Mutating a helical minibinder against a helicase-associated domain

The surface this binder covers is mostly one face of a target helix, where aliphatic side chains and a tryptophan lie between basic residues. Beside it is a second patch, rich in arginine and lysine, formed by a loop and its flanking helices. The target is a helicase-associated domain-containing protein from an Acidobacteriota bacterium, and the binder has 74 residues in four helices. Every structure and binding effect described here is computed, and none has been measured.

Target sequence: MQTRPHCTADCTGNKSNGDRLTKIAFVWHLIKEAHKRGIEETRKYRKKHGTANCPVKYITADGYRLGEWQSRIKQRRKKRKLSPKTIKELETLGFEWGKRQESRLKD

Starting binder sequence: SPLMRALTRALLKESVKLRNDVVKEDDVKKLKKYLDFFKEEIDSGDEMFVDNPELKNTMESLVAKIEAKIAAAQ

Predicted starting complex, target first:
Amino acid sequence: MQTRPHCTADCTGNKSNGDRLTKIAFVWHLIKEAHKRGIEETRKYRKKHGTANCPVKYITADGYRLGEWQSRIKQRRKKRKLSPKTIKELETLGFEWGKRQESRLKD
Amino acid sequence: SPLMRALTRALLKESVKLRNDVVKEDDVKKLKKYLDFFKEEIDSGDEMFVDNPELKNTMESLVAKIEAKIAAAQ
């Protein structure tokens, strides 16, 4: 005898305790925010310093490790693991991907 | 980054579980809510999918299953 199906409010909460869609949306949001943060901090750096690329050890005033983020983003580009949208956003800011600088190529 | 990999794996795991939930879901209004969410996020999720083809495949499979379920309920 299955008499539980008439539970309305509580069953909705129990059936999807922390609704699986809500959990998915939350994790998706966290991923998007982490990505958005790096682009936003790059934009701020460019506005303040005149160039989008910061030193690898650069940390923003509120503790965001932007230099490390940019290093990872360059690695992801090299591995062809960036979306076209992300590439375009950073290129619009003048971000350089690993241009062969004189110092790196022993000019 | 290790954190981004952990979040991506969590997203994949929960999406697979939701696909199983959809099999049992008969509420068309709820199914349409799922569909709206996933179509919006797939459109805007190119960054996550570039190096996570399994996640992209799972999300697309989920959308297809939701669409089939809605059509069957019509």
């Amino acid at each position: 005898m299955q008499t539980r199906p008439h539970c309305t409010a509580d069953c909705t909460g129990n059936k999807s305790n922390g609704d699986r869609l809500t959990k998915i949306a939350f994790v998706w949001h966290l991923i998007k925010e982490a990505h958005k943060r790096g682009i936003e901090e790059t934009r701020k750096y460019r506005k303040k310093h005149g160039t989008a690329n910061c030193p690898v050890k650069y940390i923003t005033a509120d503790g965001y490790r932007l230099g490390e983020w940019q290093s990872r983003i360059k690695q992801r580009r090299k591995k062809r693991k960036l979306s076209p949208k992300t590439i375009k956003e950073l290129e619009t800011l003048g971000f350089e991907w690993g241009k062969r600088q004189e110092s790196r190529l022993k000019d | 980054s290790p954190l981004m990999r952990a979040l991506t794996r969590a997203l994949l795991k929960e999406s697979v579980k939701l696909r199983n939930d959809v099999v049992k879901e008969d509420d068309v209004k709820k199914l349409k809510k799922y569909l709206d969410f996933f179509k919006e996020e797939i459109d805007s999720g190119d960054e996550m999918f570039v190096d996570n083809p399994e996640l992209k495949n799972t999300m697309e499979s989920l959308v297809a299953k939701i669409e089939a379920k809605i059509a069957a309920a019509q």

In the starting model, binder helices 1 and 2 lie along the target from Arg20 to Lys32, while helix 3 reaches toward the target's His35, Arg76 and the loop around Ser83. Each candidate is made from the working design, the best so far, and compared with it.

The first candidate is E14Y/K17L, in helix 1. Binder Glu14 forms a salt bridge with target Arg20 and packs against Ile24, while binder Lys17 rests against Arg20 despite their like charges. On a quick pass, the pair seems to hurt predicted binding badly. The model finds no reliable placement for the binder, so there are no new contacts to read. Losing the salt bridge is a plausible cause, though the two mutations cannot be separated.

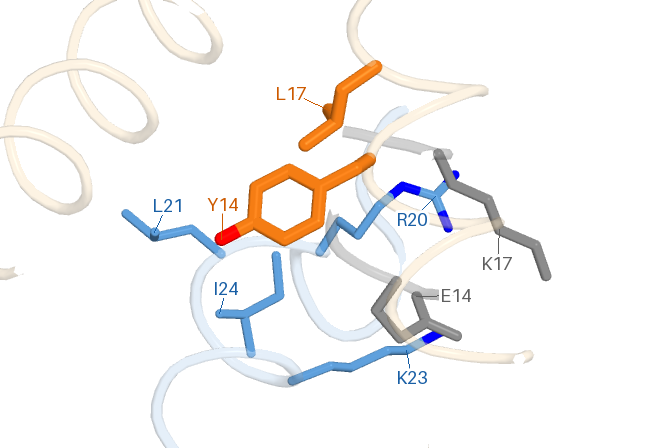
E14Y/K17L overlaid on the earlier design's pose near target Arg20 and Ile24, with old side chains in gray, new ones in orange and target residues in blue. In every panel, a dashed line is a polar contact in that particular model; some don't hold up in repeat predictions, and the text doesn't count them.

Next is N20K/E41R. Binder Asn20 has no lasting target contact. Binder Glu41, in helix 2, packs against and hydrogen-bonds to target Trp28 and forms a salt bridge with Lys32. The pair is favorable for predicted binding and becomes the working design. Lys20 of the binder stays out of contact. Arg41 gives up the polar contacts but still lies against Trp28, and target Lys32 gains packing from binder Met48 and a backbone hydrogen bond with Ser44. Arginine's long, flat side chain may suit the indole ring, but neither mutation is tested alone.

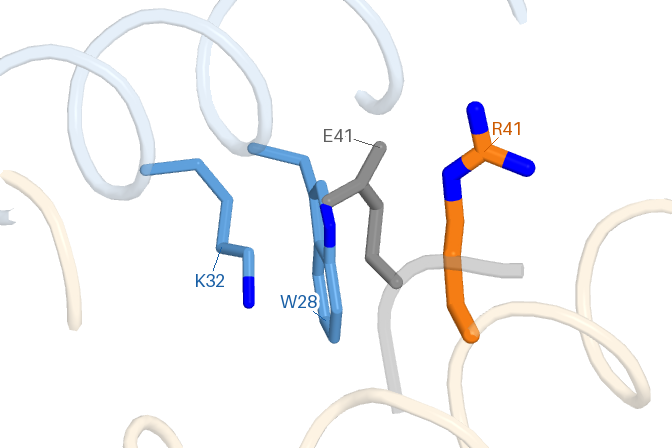
E41R beside target Trp28 and Lys32.

T58Q changes a helix 4 threonine that makes no steady contact with the target. With it, the computed affinity falls sharply. Gln58 makes no contact either, and binder Met4, far off in sequence, loses its packing on target Ala34. The contacts do not explain so large a drop.

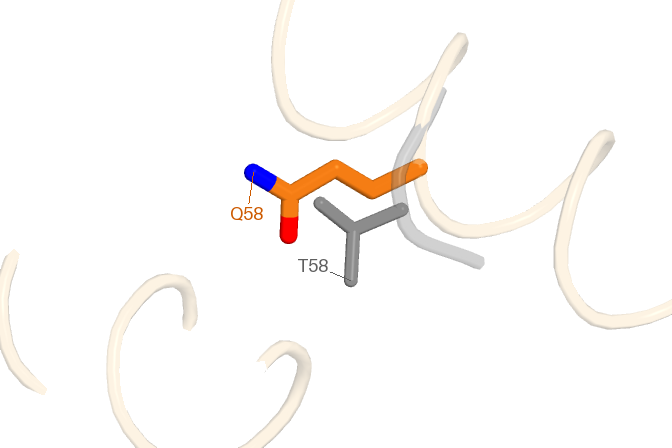
T58Q, with no target residue near enough to draw.

L11M/F37I alters two hydrophobic residues. Binder Leu11 sits against target Ile24, Val27 and Trp28, and binder Phe37 covers Leu21, Ile24 and Ala25. The binder bearing both falls far short of the working design in the predictions, and no trustworthy pose emerges. Methionine is more flexible than leucine, and isoleucine lacks phenylalanine's broad ring, so either could loosen the fit around target Ile24.

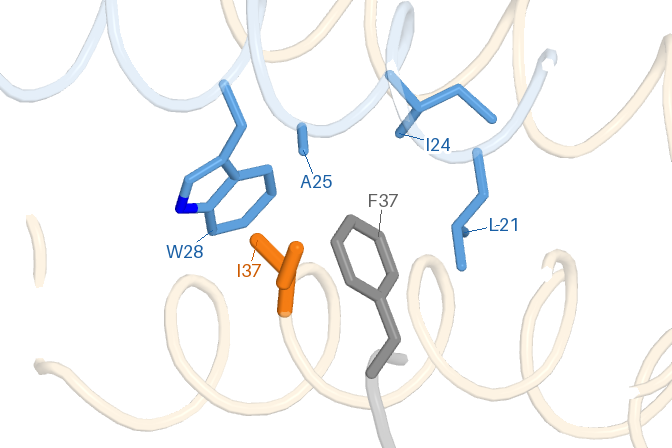
F37I overlaid on the earlier design's pose, with target Leu21, Ile24, Ala25 and Trp28.

D43N removes a negative charge from a helix 2 position that is clear of the target. At first look it seems neutral for predicted binding, and it is not kept. Asn43 is also out of contact, and the backbone hydrogen bond between binder Ser44 and target Lys32 disappears at no evident cost.

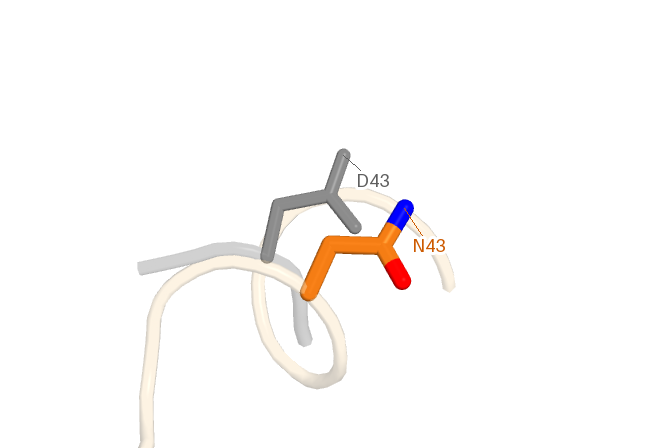
D43N, with no target residue within drawing range.

L7I swaps isomers in helix 1, where binder Leu7 lies against target Val27, Leu30 and Ile31. The mutation is unfavorable for modelled binding. Ile7 keeps only Ile31, and binder Met4 slips off target Ala34. Isoleucine branches closer to the backbone, which probably leaves it unable to span the patch as leucine does.

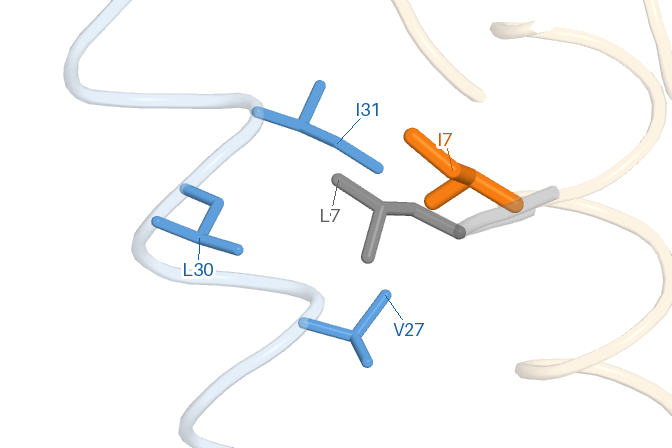
L7I facing target Val27, Leu30 and Ile31.

K17E/R19L/D43N combines three mutations. Binder Lys17 sits close to the like charge of target Arg20, while Arg19 and Asp43 have no stable target contacts. The predicted affinity rises, and all three enter the working design. Glu17 only grazes Arg20, and Leu19 and Asn43 stay off the target. Binder Leu12 now meets Trp28 and Leu18 meets target Asn17, although Leu7 loses Leu30 and binder Arg5 comes near the like-charged Arg76. Relief of repulsion at Arg20 is a reasonable guess. D43N alone was neutral, which points toward the other two without deciding between them.

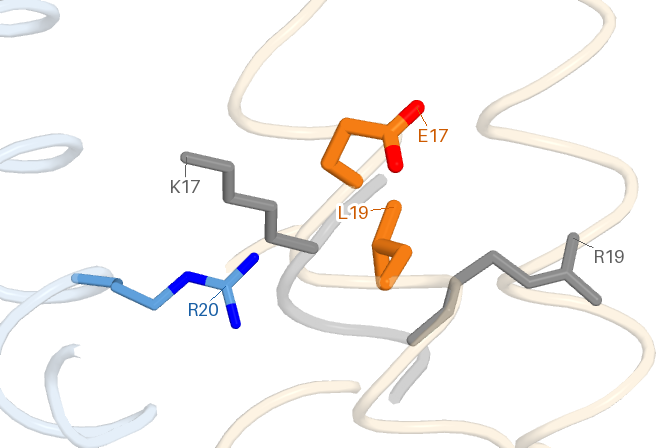
K17E and R19L, shown with target Arg20.

M4W/R41V/D46S touches three helices. Binder Met4 packs on target Ile31, Arg41 on Trp28 and Asp46 on Ser83. In the model, this binder does much worse than the working design. Trp4 finds no steady contact, Val41 still touches Trp28, and Ser46 now meets Trp28 instead of Ser83. Binder Thr8 picks up Ile31, but Leu11 loses it, Leu12 loses Trp28 and Glu47 leaves His35. The interface appears to shift as a whole, and no single mutation can be blamed.

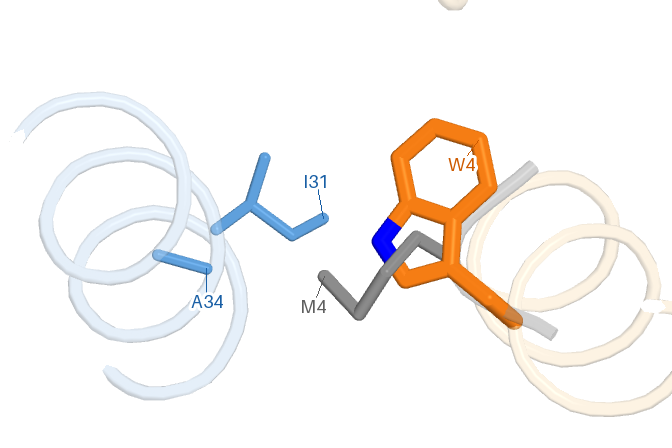
M4W near target Ile31 and Ala34.

M59A shortens a helix 4 methionine that just brushes target Trp28. A quick pass suggests that it hurts predicted binding. Ala59 does not reach the target. The lost contact is light, so the methionine may also matter by supporting the binder side chains around the tryptophan.

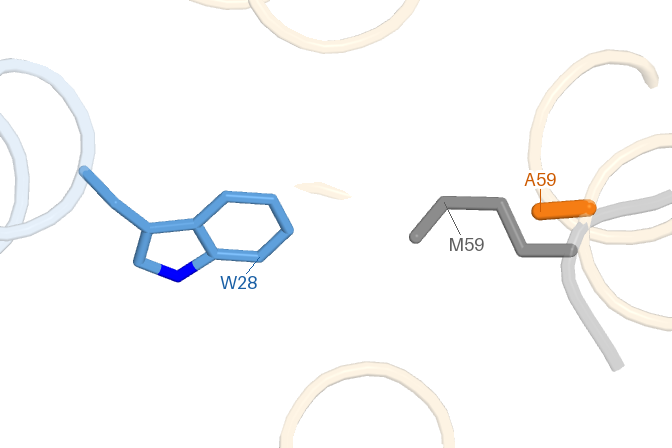
M59A near target Trp28.

In L11Y/E14L, the residues replaced are binder Leu11, which now spans target Ile24, Val27, Trp28 and Ile31, and Glu14, which pairs with Arg20 and touches Ile24. The combination is strongly unfavorable for computed binding. Tyr11 misses Ile31, and Leu14 keeps Ile24 but cannot form the salt bridge. Both the poorer hydrophobic fit and the missing charge pair may contribute.

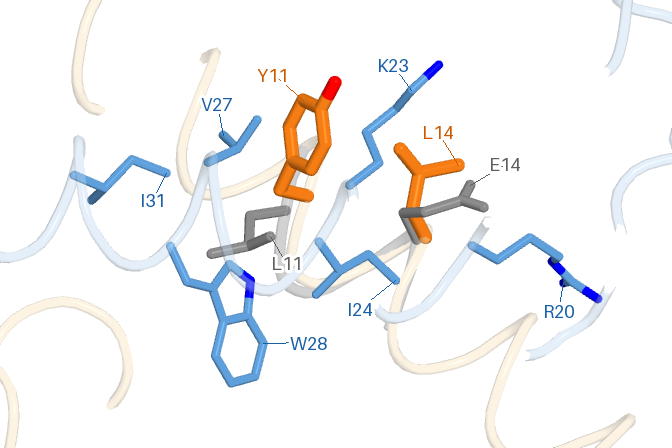
L11Y/E14L with target Arg20, Ile24, Val27, Trp28 and Ile31.

S15Y/Y34I/V50W follows. Binder Ser15 lightly touches target Ile24 and Trp28, Tyr34 packs on target Asn17 and Leu21 and hydrogen-bonds to the Gly18 backbone, and Val50 rests on Lys81. The expected affinity drops steeply. Tyr15 packs on Ile24, Ile34 keeps the packing without the hydrogen bond, and Trp50 stays on Lys81. Binder Glu14 gains a salt bridge to target Lys23 and Leu7 regains Leu30, but Leu12 loses Trp28 and Leu18 loses Asn17. A large ring at position 15 may push helix 1 out of place, though it is not isolated here.

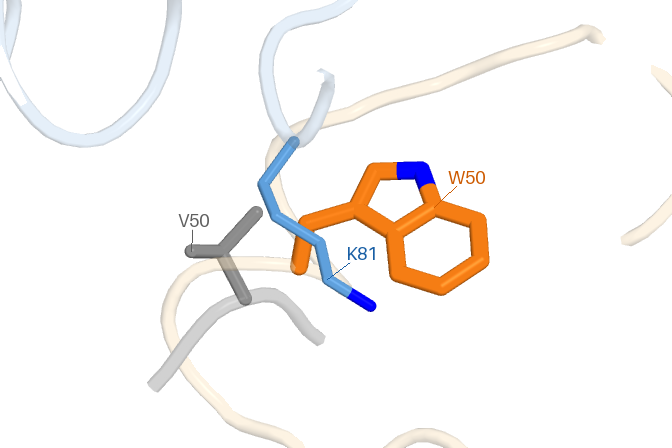
V50W beside target Lys81, with the old binder overlaid on the new pose.

L11Y/S15V/V16I stays within helix 1. Binder Leu11 covers the target from Ile24 to Ile31, Ser15 skims Ile24 and Trp28, and Val16 has no steady partner. This binder is predicted to underperform the working design by a wide margin. Tyr11 keeps leucine's partners and adds a hydrogen bond to the Ile24 backbone, Val15 packs on Ile24, and Ile16 stays out of contact. However, binder Met4 loses Ile31, Leu7 loses Val27 and Tyr34 loses its bond to Gly18. Added bulk may gain local contacts while lifting the neighbors away.

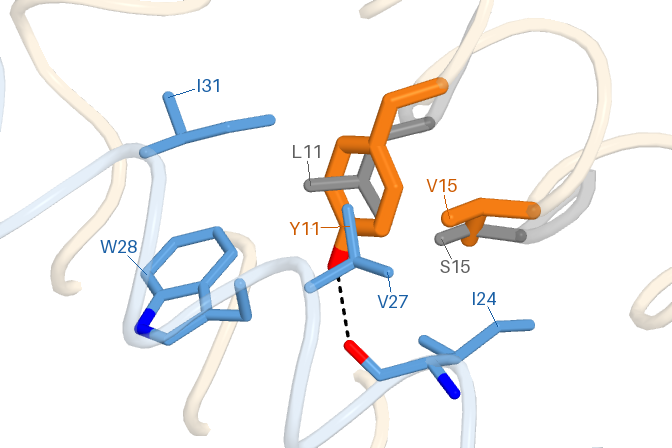
L11Y and S15V against target Ile24, Val27, Trp28 and Ile31.

R41K/E47R changes binder Arg41, which lies on target Trp28, and Glu47 of helix 3, which packs on His35 and Ser83 and hydrogen-bonds to Ser83 and Thr86. On first inspection, the pair seems very damaging to predicted binding. Lys41 still touches Trp28. Arg47 packs on and hydrogen-bonds to His35, but gives up Ser83 and Thr86 and brings a positive charge close to target Arg76. Charge reversal beside this basic patch is a likely cause, though lysine may also be a poorer cover for the tryptophan.

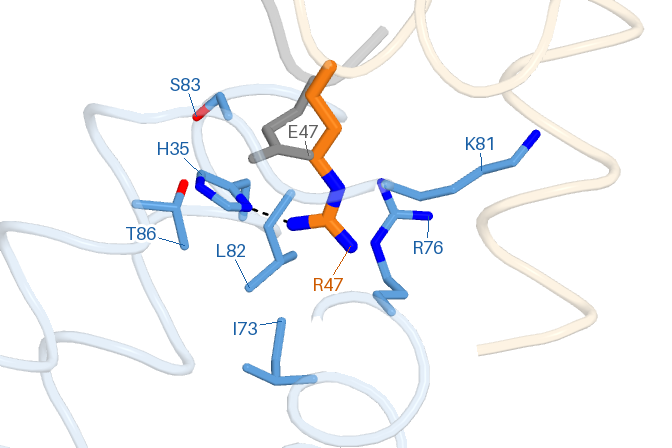
E47R among target His35, Arg76, Ser83 and Thr86.

G45S adds a small side chain in the loop between helices 2 and 3, where binder Gly45 makes only glancing contact with target Lys32. It is favorable for modelled binding and joins the working design. Ser45 packs against target Trp28 and hydrogen-bonds to it. Binder Tyr34 loses its bond to Gly18, and Glu47 loses its packing and backbone bond at Ser83. This mutation is tested alone, and the new polar contact with the tryptophan is the most likely source of the gain.

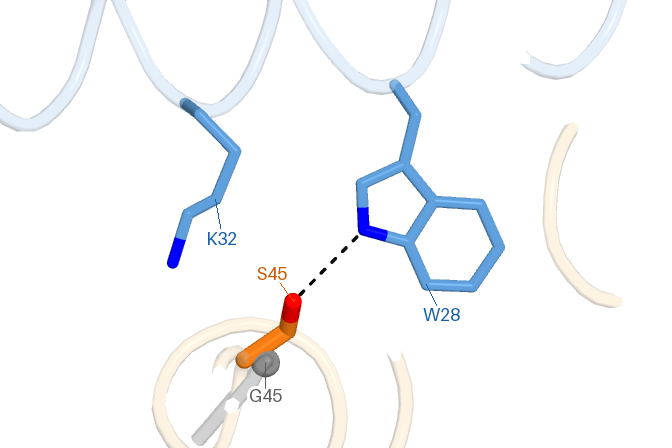
G45S next to target Trp28 and Lys32.

Y34E replaces the helix 2 tyrosine that packs on target Asn17 and Leu21. With it, the predicted affinity stays about where it was, and the tyrosine is retained. Glu34 touches only Leu21, while binder Ser44 gains a hydrogen bond to Lys32 and Glu47 recovers its bond to the Ser83 backbone. Either the ring is dispensable at this edge or those gains offset its loss.

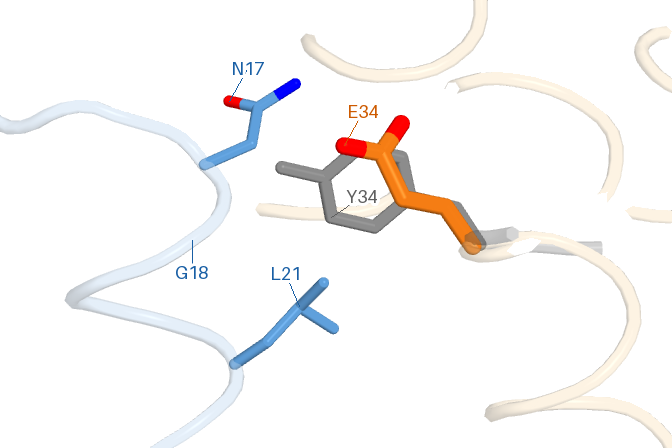
Y34E with target Asn17, Gly18 and Leu21.

M48E puts a charge in helix 3, where binder Met48 lies against target Trp28, Ile31 and Lys32. In the predictions this binder performs much like the working design, so Met48 stays. Glu48 still packs on Trp28 and Ile31 and forms a salt bridge with Lys32. Binder Phe37 and Phe38 also reach Trp28, and Tyr34 regains Gly18. The salt bridge may roughly repay the cost of putting a carboxylate beside hydrophobic groups.

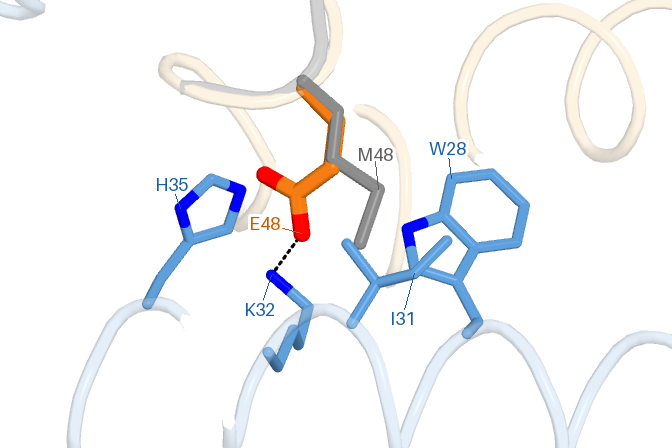
M48E with target Trp28, Ile31, Lys32 and His35.

L12A/E17D shortens two helix 1 side chains. Binder Leu12 packs on target Trp28, and Glu17 grazes Arg20. A quick pass indicates a large loss of predicted binding. Ala12 no longer reaches the target, while Asp17 grazes Arg20 as before. Binder Glu14 loses its salt bridge to Arg20 and Ser44 its backbone bond to Lys32, although Glu47 gains a salt bridge to Arg76 and renews contacts with Ser83. Less cover on Trp28 could be responsible, as could aspartate's weak helix propensity.

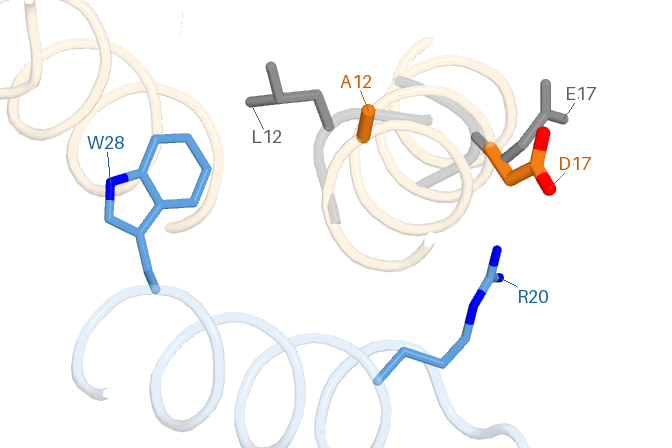
L12A/E17D with target Arg20 and Trp28.

The best design overall is the one reached with G45S, carrying K17E/R19L/N20K/E41R/D43N/G45S. It is predicted to bind far better than the starting binder, and its interface is modelled with confidence.

Final binder sequence: SPLMRALTRALLKESVELLKDVVKEDDVKKLKKYLDFFKERINSSDEMFVDNPELKNTMESLVAKIEAKIAAAQ

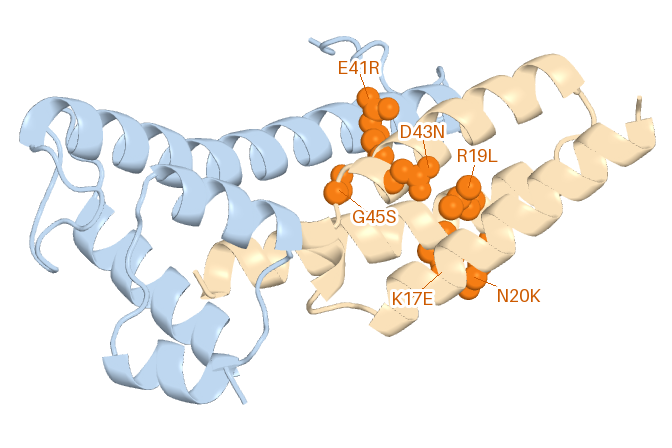
The final complex, with the target in pale blue, the binder in pale orange and side chains that differ from the start as orange spheres.

The predictions favor a close hydrophobic fit along target Leu21, Ile24, Val27, Trp28 and Ile31, supplied by binder Met4, Leu7, Leu11, Leu18, Phe37 and Phe38. Leucine is preferred to isoleucine at position 7, and every candidate that replaces Leu11 or enlarges Ser15 fares much worse, though always alongside other mutations. Target Trp28 is surrounded by binder Leu12, Arg41, Ser45, Met48, Phe49 and Met59. The clearest evidence there favors a hydrogen-bonding serine over glycine at 45 and methionine over alanine at 59.

At the basic edges, the predictions favor acidic binder residues: Glu14 and Asp21 paired with target Arg20, Glu17 nearby, and Glu47 and Asp51 toward His35 and Arg76. Binder positions 34 and 48 each accept glutamate without predicted gain. The models suggest avoiding new positive charge near target Arg20 or Arg76, extra bulk on the contact face of helix 1, and shorter side chains around Trp28. Even a position off the interface can be sensitive, as binder Thr58 shows.